Q: The target is a carrier domain-containing protein from Photorhabdus temperata: MNGIETALGAAQSGDAMVTVGQPSHEEQRNAMTEIVIEELKKLVAGGKVTADTKLSEIDMDSMSAVAIAQRLRGNIGKLVPISVFFDDCSIAEVVEKLKRYF

The starting binder is a nanobody: QVQLQESGGGLVQAGGSLRVSCAASGRISVAGYMAWFRQAPGKEREFLAAMSFFGAAKYGDSVRGRFTISRDYAKNSVDLQLDGLRPEDTAVYYCAASLSFIDPDDPEKYDYWGQGTQVTVSS

Here is the predicted structure of the unmutated complex.
């Protein structure tokens, strides 16, 4: 038995191993926060966007919300409701609402 | 800064299998997609597969069912298992990464590239 194979855990039976291990909930939240910030920066000319930025500070319309939802779908494999982008909450709070999708 | 290093290329007979690996250094948790492309002499770079940080995968039509992309979060790596290899699969195989994008199959959307690993399939 090879120690490398043992130390790395089960890379699979069944050959359909798409991922090995999992990122922590914190890593997933941080990755999603970065994605949402980068998408919302496209809507703000020169303004700073951080996890504490409120969506009321961003000029969001329905077409932009749909486009962001579609780009998130490519990242997480699930379509998210665009309604999360119209609540007056921070980006950090939006990411918490998205948590059940990723 | 993300740096990518491919490995696992080599010479294999037609019908055989090979596994190419891409190890990423730096902040892999911010790389939205990691992908594999290939380029044969005189041909355009071809999309093979991509996987998002969250495990969503997309495959190029020419390799669907033969190649499998996988991601190891502990190793910070993305592998491509190449099965049913044919001489026309001979190419340099490149790993690429991007933070986010709309079109995972567009090579111009990727910010980071490895140097490539040669796969040669003999008849």
């Amino acid at each position: 038995m090879n120690g490398i194979e043992t130390a790395l855990g089960a890379a699979q039976s069944g050959d359909a191993m798409v991922t090995v291990g999992q990122p922590s909930h914190e890593e997933q939240r941080n990755a999603m926060t970065e994605i949402v910030i980068e998408e919302l920066k496209k809507l703000v000319a020169g303004g700073k966007v951080t996890a504490d930025t409120k969506l009321s500070e961003i000029d969001m319309d329905s077409m932009s919300a749909v486009a962001i939802a579609q780009r998130l779908r490519g990242n997480i494999g699930k379509l998210v409701p665009i309604s999360v982008f119209f609540d007056d909450c921070s980006i950090a709070e939006v990411v918490e609402k998205l948590k059940r999708y990723f | 800064q993300v740096q990518l290093q491919e490995s696992g290329g080599g010479l294999v007979q037609a019908g055989g299998s090979l596994r190419v690996s891409c190890a990423a250094s730096g902040r892999i948790s911010v790389a939205g997609y990691m992908a594999w492309f290939r380029q044969a002499p005189g041909k355009e770079r071809e999309f093979l597969a991509a996987m998002s940080f969250f495990g969503a995968a997309k495959y190029g039509d020419s390799v669907r069912g033969r190649f499998t992309i996988s991601r190891d979060y502990a190793k910070n790596s993305v592998d491509l298992q190449l099965d049913g290899l044919r001489p026309e699969d001979t190419a340099v195989y490149y790993c690429a990464a991007s933070l986010s994008f709309i079109d995972p199959d567009d090579p111009e959307k990727y910010d980071y590239w490895g140097q490539g690993t040669q796969v040669t399939v003999s008849s």

Where do they meet?

A: The site spans the target's helical stretches E27 to K42 and R71 to I76, plus loop residues including M17 to P23 and F102. Numbering is sequential along each chain, with no antibody scheme. All structures and outcomes here are computed, and none has been checked by experiment. The baseline is the best design so far, and each trial starts from it.

Q: What does Y to D at position 33 do? This CDR1 tyrosine hydrogen-bonds to the backbone of target G74 and lies against N75.

A: It is computed to be unfavorable, leaving no reliable pose. Aspartate is probably too short to reach that backbone.

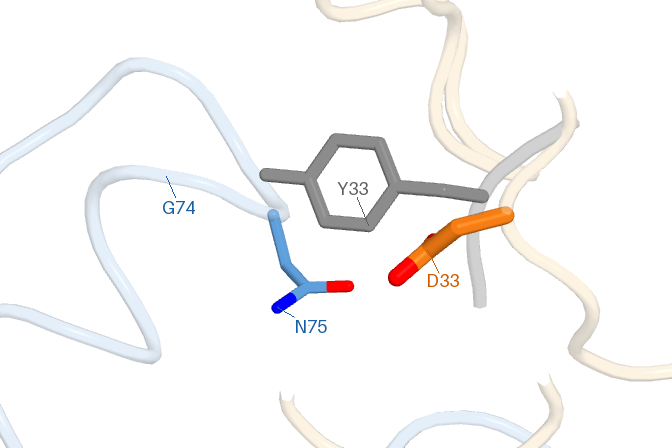
Y to D at position 33, overlaid on the baseline pose near G74 and N75, with the old side chain gray, the new one orange and target residues blue. The close-ups each come from a single predicted structure, whose polar contacts are dashed; the discussion ignores those that don't recur across predictions.

Q: Next come S to M at position 29 and F to I at position 54. The serine grazes target E34, while the CDR2 phenylalanine nestles among target Q28, A31, M32, I35, N75, I76 and F102.

A: The modelled interface deteriorates sharply, and the placement becomes uncertain. Isoleucine may fill that largely hydrophobic pocket poorly, though either swap could be responsible.

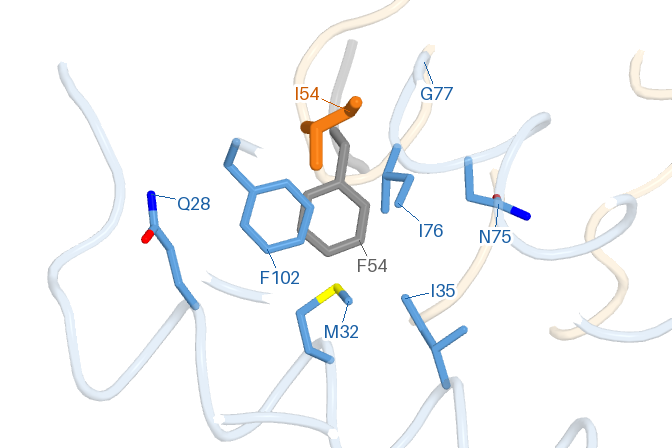
F to I at position 54, with target residues including M32, I35, I76 and F102.

Q: How about Y to K at position 33, replacing the ring beside target G74 and N75?

A: It ranks lower. Lysine makes no lasting contact, suggesting that length cannot substitute for a rigid ring that positions a hydroxyl.

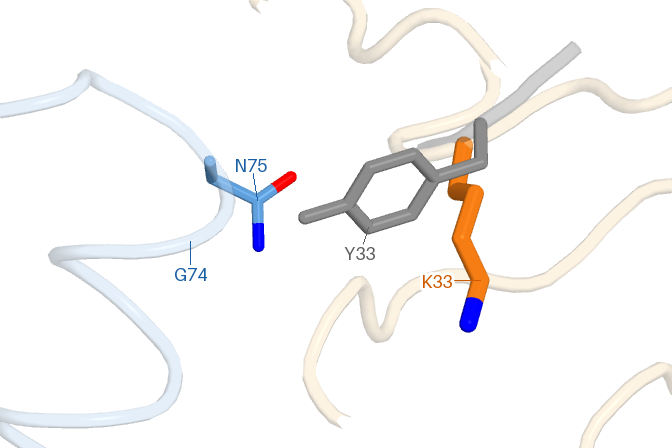
Y to K at position 33, beside target G74 and N75.

Q: What of S to K at position 52 with F to W at position 54? The serine hydrogen-bonds to the backbone of target N75, next to the phenylalanine's pocket.

A: The pair underperforms in silico. The pose shifts, lysine bonds to the backbone of target G74 instead, and tryptophan gains target P23 but loses I35 and F102. The larger ring may sit less deeply, but the two effects cannot be separated.

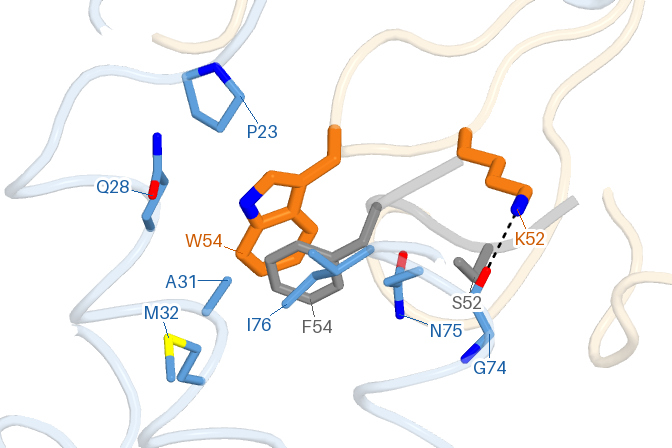
S to K at position 52 and F to W at position 54, with target P23, M32, G74 and N75.

Q: And S to I at position 29, at the edge of target E34, with F to Y at position 54, in the pocket?

A: Together they are predicted to be very harmful, and no dependable pose emerges. Burying a hydroxyl could be costly, although the isoleucine may contribute.

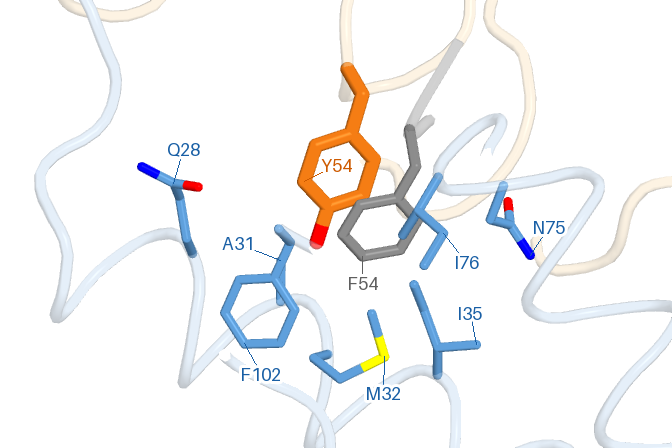
F to Y at position 54, among target M32, I35, I76 and F102.

Q: Binder F53 rests on target P23, E27, Q28 and A31. What follows from F to M at position 53?

A: The design ranks lower. Methionine loses target Q28, and the shifted framework gives up its packing and backbone bond with target V18. A flat ring may brace the pose better than a flexible chain.

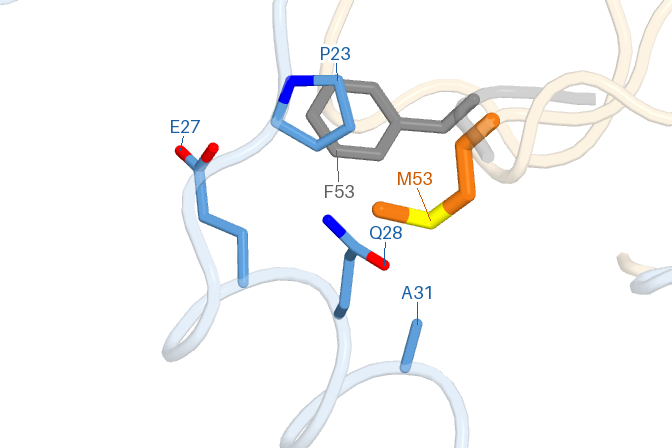
F to M at position 53, with the old binder overlaid on the new pose near target P23, E27, Q28 and A31.

Q: What about L to E at position 99, a CDR3 residue with no persistent target contact?

A: It outperforms the baseline in silico and replaces it. Glutamate makes no lasting contact either, but the pose moves: binder F101 gains target G74, while binder F53 leaves target E27 and Q28. The contacts do not explain the gain, which may be indirect.

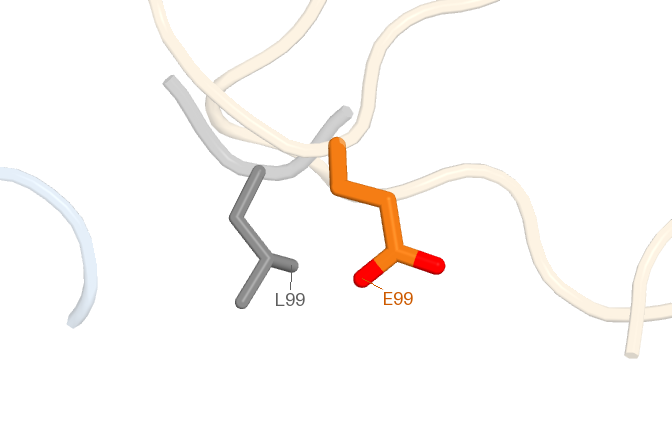
L to E at position 99, with no target residue near enough to draw.

Q: How does F to Y at position 54 fare alone, in the pocket lined by target M32, I35 and F102?

A: It is computed to be strongly unfavorable, with no trustworthy pose. The added hydroxyl is enough, presumably because it lacks room or a bonding partner there.

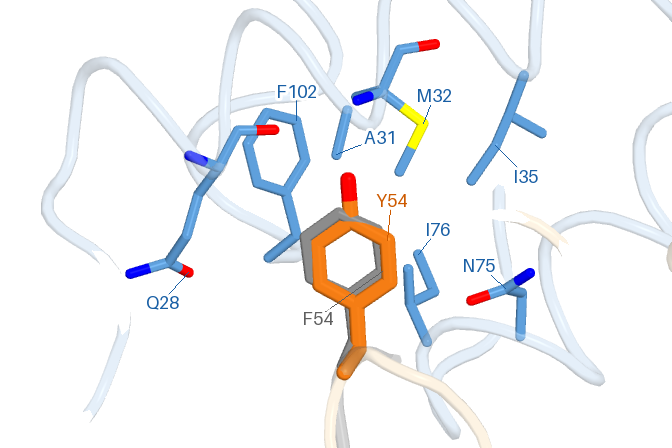
F to Y at position 54, overlaid on the baseline pose near target M32, I35 and F102.

Q: Binder R27 forms a salt bridge with target E34. What does R to Y at position 27 bring?

A: The modelled interface deteriorates. The pose shifts and tyrosine only brushes that glutamate, so losing the charge pair is the likely cost.

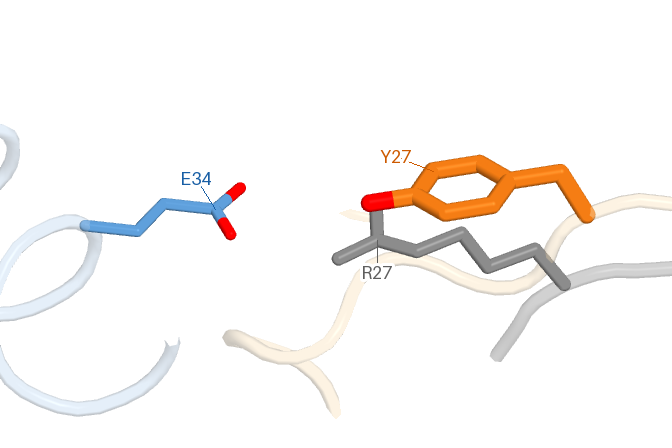
R to Y at position 27, near target E34.

Q: And F to N at position 53, where the ring now lies on target P23 and A31?

A: That ranks far lower, without a convincing pose. These nonpolar neighbors probably need a hydrophobic cover, which methionine partly supplies and asparagine cannot.

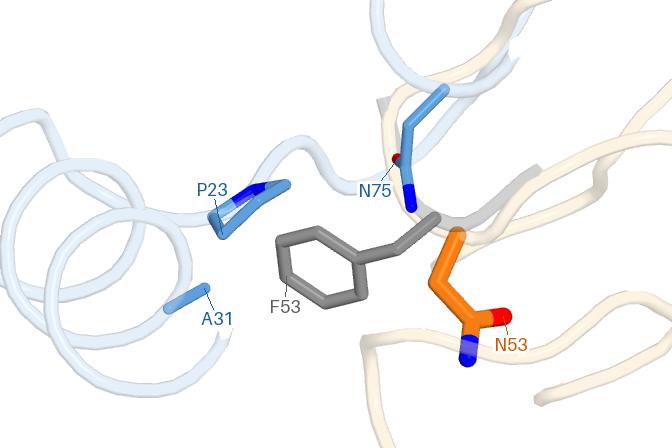
F to N at position 53, overlaid on the baseline pose near target P23, A31 and N75.

Q: Binder A31 lightly touches target I35 and N75. What happens with A to S at position 31?

A: It is predicted to be helpful and is carried forward. Serine also brushes target E38, binder V30 gains target I35, and binder V30 and S52 add hydrogen bonds to target N75. A small polar residue may help the loops settle.

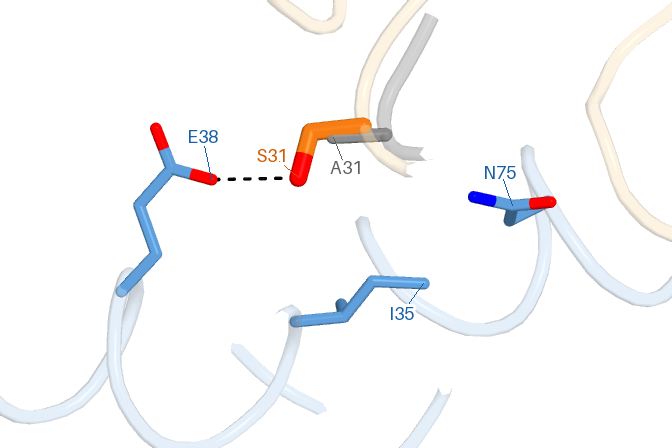
A to S at position 31, near target I35, E38 and N75.

Q: Now V to P at position 30 with S to K at position 31? Valine touches target A31, E34 and I35 and bonds through its backbone to N75; serine skims target I35, E38 and N75.

A: This combination underperforms in silico. Lysine lies against target I35 and E38, but proline keeps only target A31, and binder positions 30, 52 and 54 lose hydrogen bonds to target N75. Those losses may be the cause, with neither swap singled out.

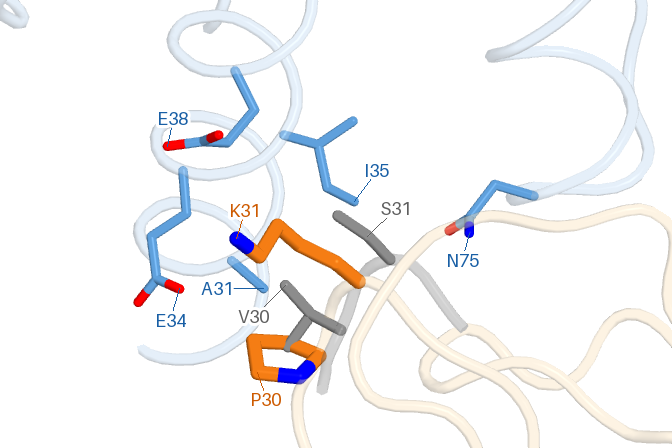
V to P at position 30 and S to K at position 31, near target A31, E34, I35, E38 and N75.

Q: What about V to P at position 30 with F to L at position 54, changing both the contact with target A31, E34 and I35 and the pocket residue?

A: The result ranks much lower. Proline loses target I35, leucine loses target A31, M32, I35 and F102, and the framework's backbone bonds to target V18 and V20 break as the pose moves. An underfilled pocket is plausible, but proline may share the blame.

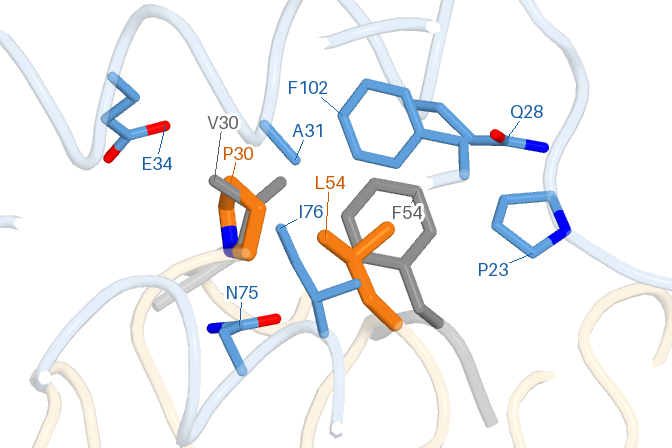
V to P at position 30 and F to L at position 54, with target Q28, A31, E34, N75 and F102.

Q: Binder G55 just grazes target T19 and N75. How does G to I at position 55 do?

A: It is predicted to be severely harmful, with no credible placement. A branched side chain may crowd the target or disrupt a turn that needs glycine.

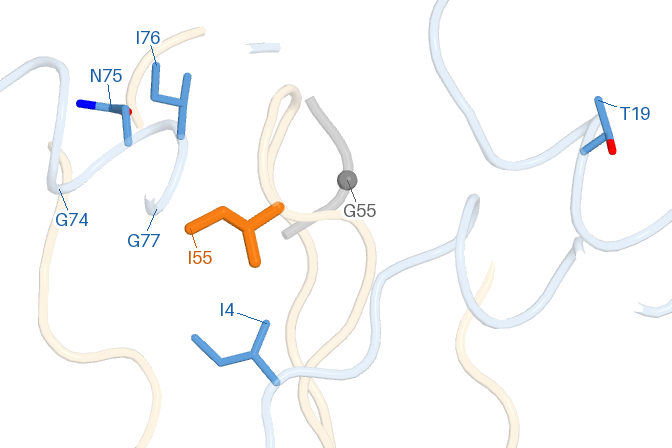
G to I at position 55, near target T19, G74, N75 and I76.

Q: And K to Q at position 109, in CDR3, which has no stable contact with the target?

A: It is predicted to be harmless, ranking about level, and the baseline stays. Glutamine also stays clear, which may explain why little changes, though binder Y73 loses target Q22.

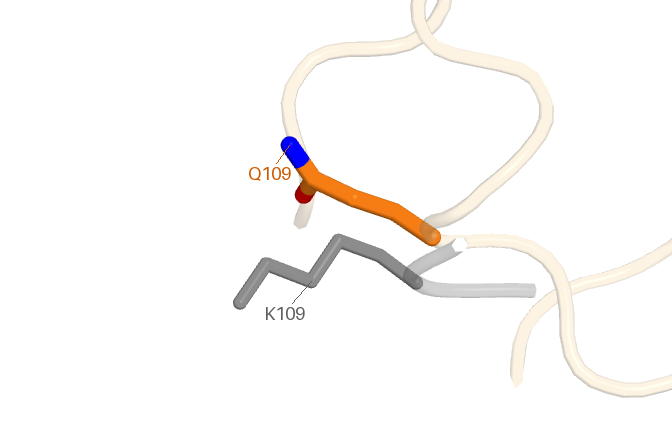
K to Q at position 109, with no target residue within drawing range.

Q: What if K to Q at position 109 accompanies F to N at position 101, whose ring lies on target G74 and N75?

A: The modelled interface improves, and both swaps join the baseline. Asparagine hydrogen-bonds to target E39 and N75, and through its backbone to target E38 and R71. The pose shifts, sacrificing the salt bridge from binder R27. Since the glutamine swap alone is neutral, the gain probably comes from asparagine satisfying this polar patch.

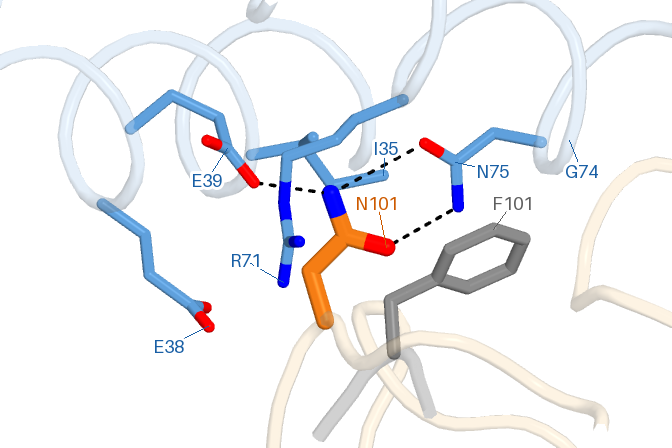
F to N at position 101, with target E38, E39, R71, G74 and N75.

Q: Consider Y to L at position 33 with F to N at position 54. Tyrosine now bonds to the backbones of target G74 and N75, and phenylalanine still occupies its pocket.

A: The pair is computed to be highly unfavorable, leaving the pose unresolved. Leucine's side chain cannot form those bonds, and asparagine is polar for that pocket, so either could be the cause.

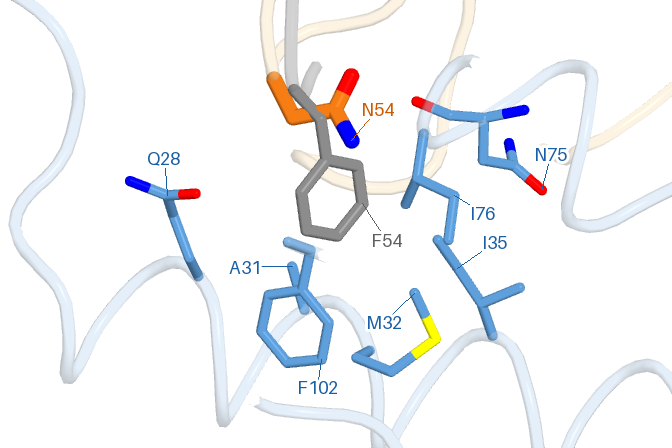
F to N at position 54, overlaid on the baseline pose near target M32, I35, I76 and F102.

Q: Which design is best overall?

A: The one with A to S at position 31, L to E at position 99, F to N at position 101 and K to Q at position 109. It ranks far above the start, with a confidently predicted interface: QVQLQESGGGLVQAGGSLRVSCAASGRISVSGYMAWFRQAPGKEREFLAAMSFFGAAKYGDSVRGRFTISRDYAKNSVDLQLDGLRPEDTAVYYCAASESNIDPDDPEQYDYWGQGTQVTVSS

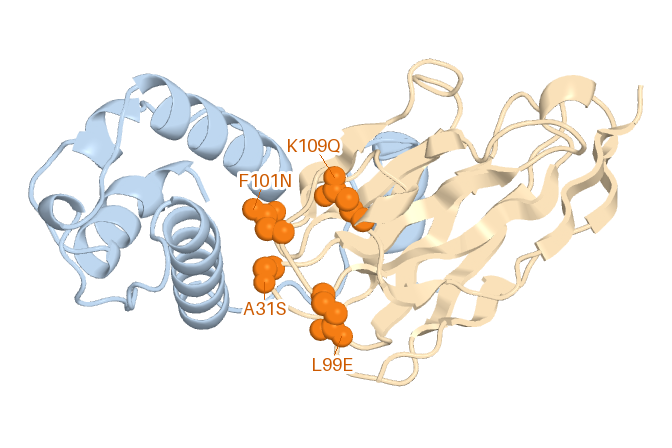
The final complex, with the target pale blue, the binder pale orange and the changed side chains as orange spheres.

Q: What does this target want from a binder?

A: The predictions favor an aromatic core in CDR2, with F54 in the pocket around target M32, I35, I76 and F102, and F53 over target P23 and A31. Binder Y33 and S52 hydrogen-bond to the target backbone at G74 and N75, while framework R71 and Y73 pair backbone to backbone with target V18 and V20.

Small polar side chains suit the rim: binder S31 bonds to target E38, and N101 to target E39 and N75. Binder D103 adds a salt bridge to target R71, and glutamate is favored at position 99 for unclear reasons.

The predictions argue against replacing the rings at 33, 53 and 54, adding bulk at 55, or trading arginine for tyrosine at 27. Proline at 30 is also suspect, though it appears only alongside other swaps.